# Shaping a nanobody interface against a DUF192 protein

The target is a DUF192 domain-containing protein from Acidimicrobiales.

Target sequence: MALVPWLVRNGDVLASVETAATHRERRRGLIGRDPLDGVLRMRARSVHTFGMRVPIDVVTCVPTGASGYRVARVLTVVPRRVTRPSLTASVVFEAEAGSFRRWDVRAGDRLEVRGDD

Starting nanobody, numbered sequentially along the chain: QVQLQESGGGLVQPGGSLRLSCAASGFTSSINIMGWFRQAPGKEREFVAASPTLTGSTNYADSVKGRFTISTDNAKNTVYLQMNSLNSGDTAVYYCAAYIFVYRNGKLEEGFKYWGQGTQVTVSS

A model of the two together, with the target as the first chain:
């Protein structure tokens, strides 16, 4: 029975994780997708929202291991914007606006993706 | 120890709706995710829906998205599955399951460790 990967903070499960693995998927992010159940993970140093109709939440992370992350920034990004590229944060989680606030995700938090492969 | 009891199964016509319930008892504070699975005759058990208990976020199998809704009543330690627009492919025994995420002796013990006995859902014309 295959498990869906889960985003975890200190043993607390926050949401399911979908990964944008291809170059095209990373460029598009949440654009043109059906509503996401959880979060979208991608390797990226910047996020854009051209093509989005609504704001999204973005968490930028520094990888700390194979499945570990430290949160650098937590942002809500309105449509038709581009974030400044990060020199150190190379992984991004995108979610429906308000999601990371409801889950109280903050800069400095340690996250992990469980059930990844 | 956690006990799970499903209810709400039955016979329904195509296009109909049904609401399943699952009451949890015992050490329910140890549960990290509540989920629904199903098993049709001659098939392997498959994932239907799940929700982490802390956040209430949801995840659905593609085959049920837009038709099924998982929800919880934490005061009653109960999880629900609202099933709409049912078709014959939804006929199965539906199981409630609880996912545990616990460190013991530096080793992570995790998985769907507790299961209910199942409730039959039959969609027939």
């Amino acid at each position: 029975m295959a498990l869906v990967p889960w985003l975890v903070r200190n043993g607390d499960v926050l949401a399911s994780v979908e990964t944008a693995a291809t170059h095209r998927e990373r460029r598009r992010g949440l654009i043109g997708r059906d509503p996401l159940d959880g979060v979208l993970r991608m390797r990226a140093r910047s996020v854009h929202t051209f093509g989005m109709r609504v704001p999204i939440d973005v968490v930028t992370c520094v990888p700390t291991g194979a499945s570990g992350y430290r949160v650098a920034r937590v942002l809500t990004v309105v449509p038709r914007r581009v974030t400044r590229p990060s020199l150190t944060a190379s992984v991004v989680f995108e979610a429906e606006a308000g999601s990371f606030r409801r889950w109280d995700v903050r800069a400095g938090d340690r996250l992990e993706v469980r059930g990844d492969d | 120890q956690v006990q799970l009891q499903e209810s709400g199964g039955g016979l329904v016509q195509p296009g109909g709706s049904l609401r399943l319930s699952c009451a949890a008892s015992g050490f329910t504070s140890s549960i990290n995710i509540m989920g629904w699975f199903r098993q049709a005759p001659g098939k392997e058990r498959e994932f239907v829906a799940a929700s982490p208990t802390l956040t209430g976020s949801t995840n659905y199998a593609d085959s049920v998205k837009g038709r099924f809704t998982i929800s919880t009543d934490n005061a009653k330690n109960t999880v629900y599955l609202q099933m709409n627009s049912l078709n014959s492919g939804d006929t199965a025994v539906y199981y409630c399951a609880a996912y545990i995420f616990v460190y013991r002796n530096g080793k992570l013990e995790e998985g769907f460790k507790y299961w209910g006995q199942g409730t039959q859902v039959t969609v027939s014309s």

Every structure and every effect on binding described here comes from computation, not experiment.

## CDR2 and the target's strands

Design 1 changes the binder's leucine 54 to isoleucine, in CDR2, and is predicted to leave binding as it is. Either side chain rests against the target's Asp12, suggesting that this contact is indifferent to where the chain branches. The starting sequence remains the parent, the best design so far.

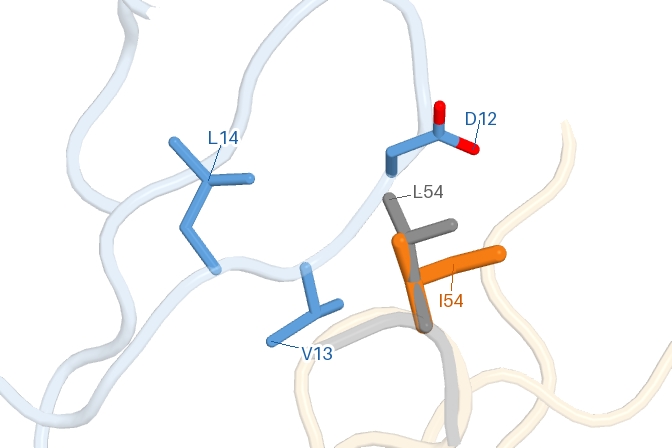
Leucine 54 to isoleucine beside target Asp12, Val13 and Leu14, with the old side chain gray, the new one orange and the target blue. In every panel, a dashed line is a polar contact in that particular model; only those that persist from model to model count as bonds in the text.

Design 2 combines proline 52 to isoleucine in CDR2 with tyrosine 103 to glutamate in CDR3, and modelled binding holds steady. Ile52 keeps proline's contacts with target Trp6 and Val13 and adds Leu14 and Ala15, while position 103 makes no stable contact either way. The binder's Tyr99 gains Trp6, but its Ser57 loses a hydrogen bond to the Leu14 backbone. Gains and losses may cancel, and neither mutation is kept.

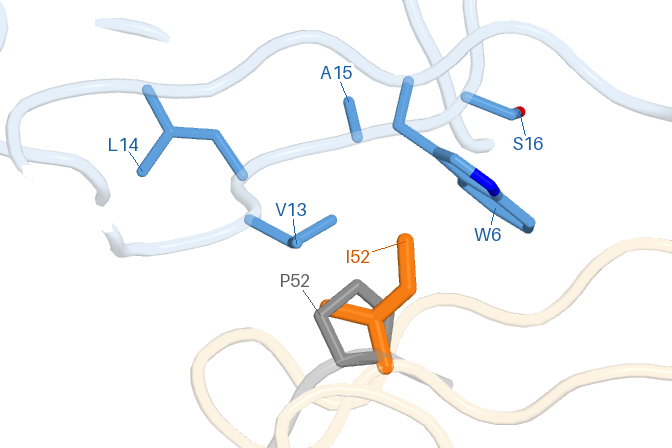
Proline 52 to isoleucine, with target Trp6 and Val13 through Ser16.

Design 3, asparagine 59 to arginine in CDR2, places above the parent in predicted binding. Asparagine touches and hydrogen-bonds to target Ser16. Arginine gives up that bond but lies along Val4, Ser16, Glu18 and Asp37, forming a salt bridge with Glu18. A long, positive side chain appears to suit this acidic patch, even though the binder's Ser57 loses its bond to Leu14. This design becomes the parent.

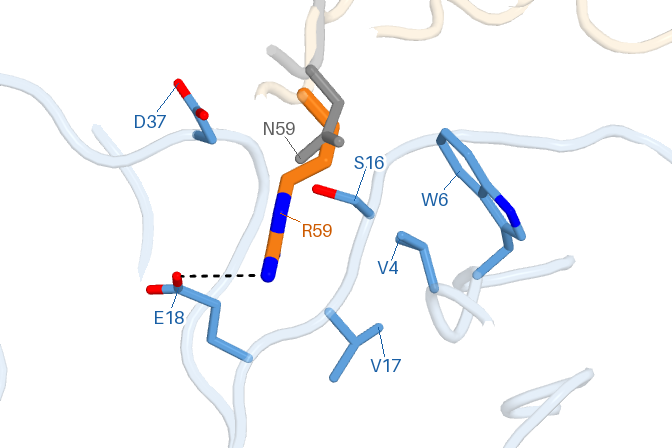
Asparagine 59 to arginine, with target Val4, Trp6, Ser16, Val17, Glu18 and Asp37.

## Around the target's Gly11 and Leu14

Design 4 changes leucine 108 to tryptophan in CDR3, and its computed hold on the target is looser than the parent's. Leucine only grazes target Arg114, whereas tryptophan lies against both Arg114 and Gly11. The added contact does not explain the loss, and Leu108 stays.

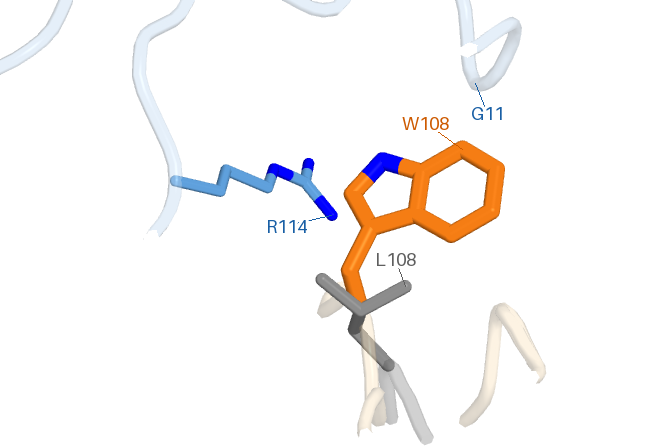
Leucine 108 to tryptophan, with target Gly11 and Arg114.

In design 5, asparagine 32 to isoleucine in CDR1 would bring a large loss of binding, by prediction. Asn32 hydrogen-bonds to the backbone of target Gly11, which isoleucine's hydrocarbon side chain cannot do. The variant has no reliable modelled placement, so the missing bond is a plausible cause only. Asn32 is retained.

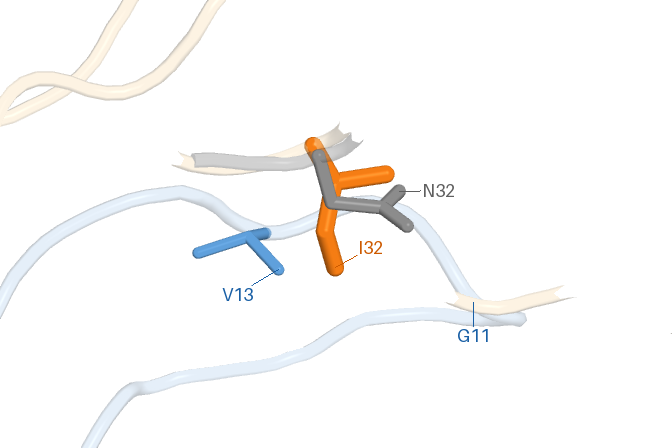
Asparagine 32 to isoleucine, overlaid on the parent's pose, with target Gly11 and Val13.

With threonine 55 to isoleucine in CDR2 and leucine 108 to alanine in CDR3, design 6 is expected to be a far inferior binder. Thr55 touches target Leu14 and Trp103 and hydrogen-bonds to the Leu14 backbone, while Leu108 merely brushes Arg114. Losing threonine's hydroxyl is the more obvious suspect, but the bound arrangement is uncertain and the mutations cannot be separated. Both are dropped.

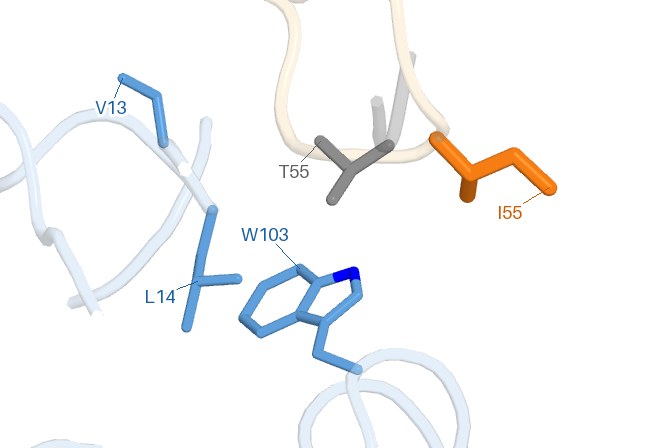
Threonine 55 to isoleucine, overlaid on the parent's pose, with target Val13, Leu14 and Trp103.

## The acidic patch and the target's tail

Design 7, arginine 59 to phenylalanine, sharply weakens predicted binding and yields no trustworthy pose. A rigid, uncharged ring cannot reproduce arginine's salt bridge with target Glu18 and is probably a poor neighbor for Asp37. The parent is unchanged.

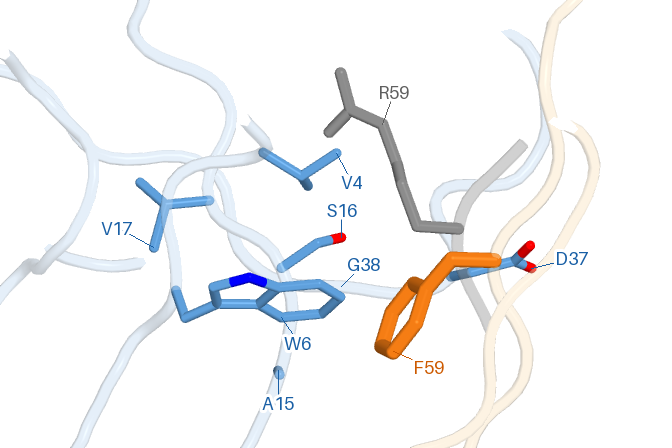
Arginine 59 to phenylalanine, with target Val4, Trp6, Ala15 through Val17, Asp37 and Gly38.

Design 8 tries glutamate 110 to tyrosine in CDR3, and modelled binding rises greatly. Glutamate forms a salt bridge with target Arg114. Tyrosine instead packs against that arginine, and its backbone hydrogen-bonds to Asp117, including backbone to backbone. The binder's Tyr99 also touches Gly115 and bonds to its backbone, and Arg59 gains a hydrogen bond to Ser16. Removing a negative charge may let CDR3 settle against the target's acidic tail. This design becomes the parent.

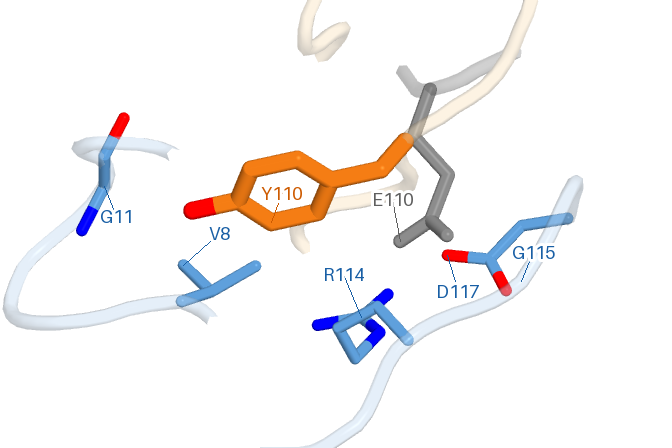
Glutamate 110 to tyrosine, with target Val8, Gly11, Arg114, Gly115 and Asp117.

Design 9 pairs leucine 54 to isoleucine with arginine 59 to asparagine and falls far below the parent in predicted binding. In the parent, Leu54 touches target Asp12, and Arg59 spans Val4, Ser16 and Asp37, now without the Glu18 salt bridge. The variant cannot be placed with confidence. Since Ile54 was neutral in design 1, suspicion falls on the shortened side chain at 59. Neither mutation is carried forward.

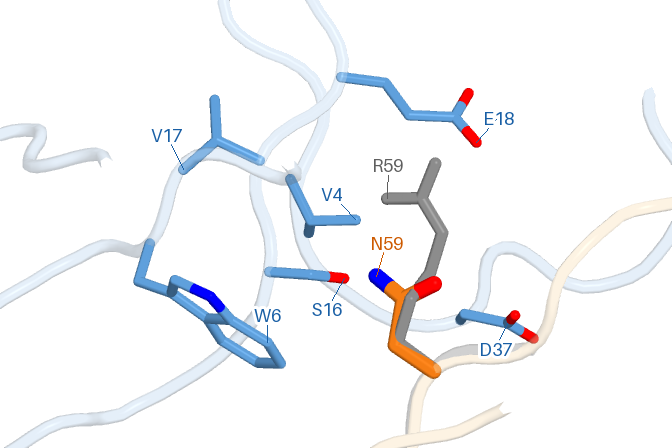
Arginine 59 to asparagine, overlaid on the parent's pose, with target Val4, Trp6, Ser16 through Glu18 and Asp37.

## Around the target's Trp6 and Ser16

Design 10 carries serine 29 to phenylalanine in CDR1 and proline 52 to valine in CDR2, and its computed grip is firmer than the parent's. Position 29 has no lasting target contact before or after. Val52 adds target Leu14 to proline's Trp6 and Val13 contacts. The binder's Phe112 gains Trp6, while Tyr99 stops packing against Gly115. Closer hydrophobic packing may help, but isoleucine also extended these contacts in design 2 without a net gain, and neither mutation is tested alone. Both enter the new parent.

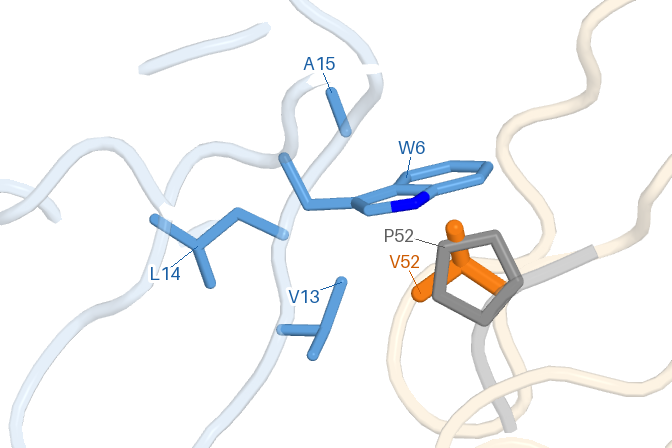
Proline 52 to valine, with target Trp6, Val13, Leu14 and Ala15.

For design 11, isoleucine 33 to tryptophan in CDR1 plus serine 57 to methionine in CDR2, the predicted result is a severe loss of binding. In the parent, Ile33 sits against target Trp6 and Val13, and Ser57 touches Ala15 and hydrogen-bonds to the Asp37 backbone. Both replacements are bulkier, and methionine lacks a hydroxyl. Crowding or the lost bond could be responsible, but no dependable pose emerges to settle it. The pair is discarded.

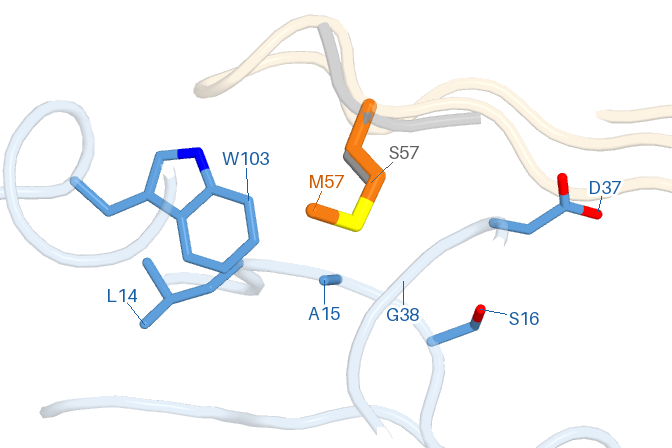
Serine 57 to methionine, overlaid on the parent's pose, with target Leu14 through Ser16, Asp37, Gly38 and Trp103.

With arginine 59 to asparagine installed alone, design 12 is expected to be a much poorer binder. Asparagine preserves the hydrogen bond to target Ser16 but reaches neither Val4 nor Asp37. The binder also loses Arg45's contact with Met1, Lys65's salt bridge with Asp37 and Tyr99's bond to Gly115. Arginine's reach thus seems to steady the wider interface, supporting the suspicion from design 9. Arg59 stays.

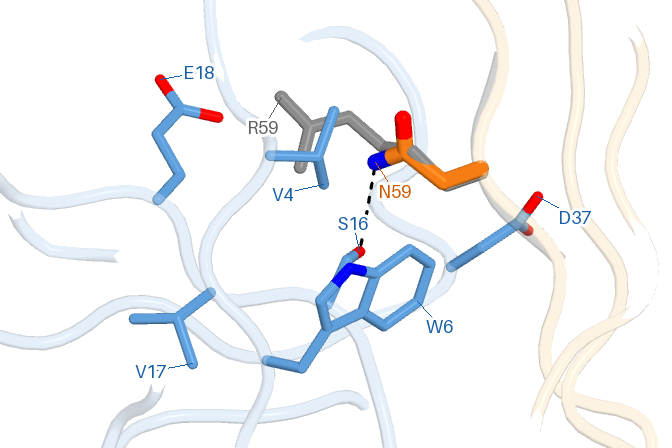
Arginine 59 to asparagine, with target Val4, Trp6, Ser16 through Glu18 and Asp37.

## CDR3 and the target's C-terminal region

Design 13, phenylalanine 101 to tyrosine in CDR3, leaves predicted binding about the same. Both rings cover target Val8 and Gly11. Tyrosine gains a hydrogen bond to Glu112 but gives up packing against Arg114, apparently an even trade. The parent keeps Phe101.

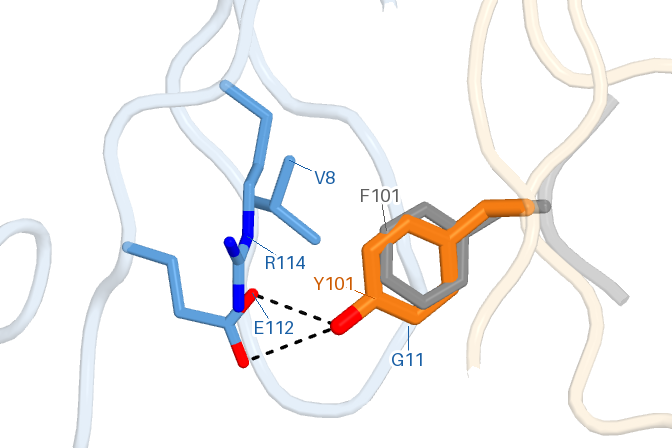
Phenylalanine 101 to tyrosine, with target Val8, Gly11, Glu112 and Arg114.

Design 14 combines arginine 59 to proline with tyrosine 110 to glycine, and modelled binding drops. Pro59 touches target Trp6 and Ser16, losing Val4, Asp37 and the Ser16 hydrogen bond. Gly110 keeps the backbone bonds to Asp117, showing that they do not require a ring, but loses tyrosine's hydrogen bond to Arg114 and its packing from Arg114 through Asp117. Elsewhere, CDR3 gains contacts while binder Phe37, Ser57 and Tyr60 lose some. Those gains may soften the loss, which cannot be assigned to either mutation. Neither is kept.

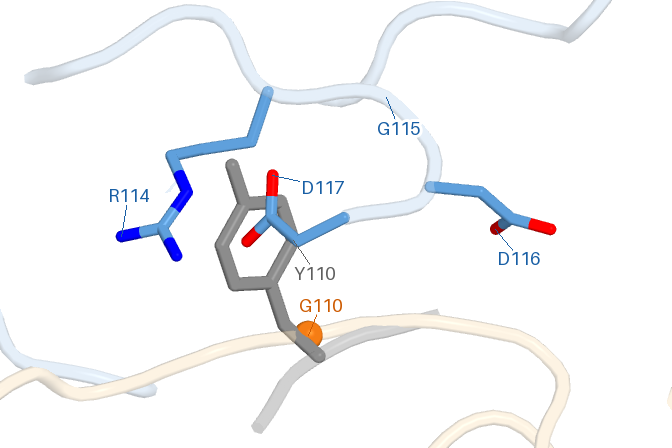
Tyrosine 110 to glycine, with target Arg114, Gly115, Asp116 and Asp117.

Design 15, tyrosine 110 to glutamate, places below the parent in predicted binding. The salt bridge with target Arg114 returns, but tyrosine's contacts along the tail disappear. So do the binder's hydrogen bonds from Tyr99 to Gly115 and from Phe112 to Asp116, and its Lys113 salt bridge with Asp117. This fits the idea that a negative charge here discourages the acidic tail from docking. Tyr110 stays.

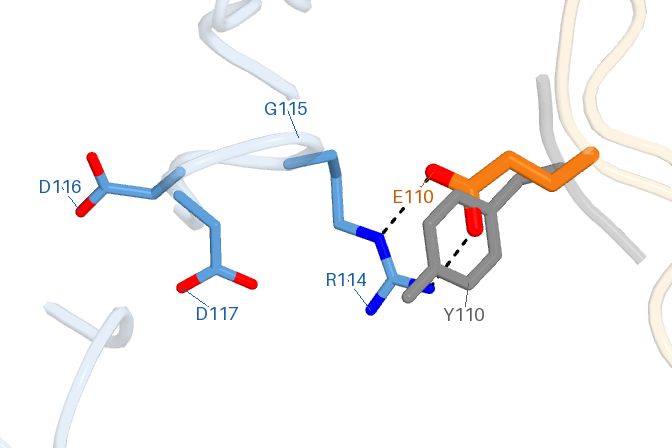
Tyrosine 110 to glutamate, with target Arg114, Gly115, Asp116 and Asp117.

## The interface as a whole

The best overall is design 10, which carries Phe29, Val52, Arg59 and Tyr110. It has a confidently modelled interface and far stronger predicted binding than the starting nanobody.

Its sequence: QVQLQESGGGLVQPGGSLRLSCAASGFTFSINIMGWFRQAPGKEREFVAASVTLTGSTRYADSVKGRFTISTDNAKNTVYLQMNSLNSGDTAVYYCAAYIFVYRNGKLEYGFKYWGQGTQVTVSS

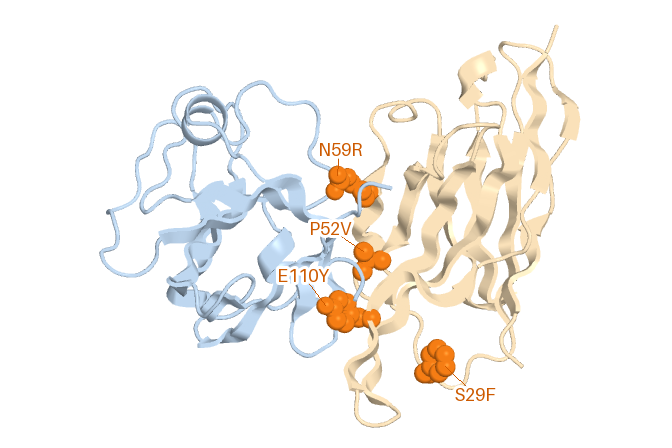
The whole final complex, with the target pale blue, the binder pale orange and side chains that differ from the start as orange spheres.

The predictions most clearly favor a long, positive side chain at binder position 59, reaching across target Val4, Ser16 and Asp37, and a tyrosine at 110, lying along the tail from Arg114 to Asp117. Between these sites, compact hydrophobic residues at 33 and 52 cover the target's Trp6 and Val13. The predictions also favor keeping the small polar residues that bond to the target's backbone: Asn32 and, with less certainty because they changed only in pairs, Thr55 and Ser57. Position 54 accepts leucine or isoleucine, and 101 accepts phenylalanine or tyrosine.

The choices to avoid, on the same computed evidence, are asparagine or phenylalanine at 59, glutamate at 110, tryptophan at 108, and nonpolar replacements for the backbone-bonding residues.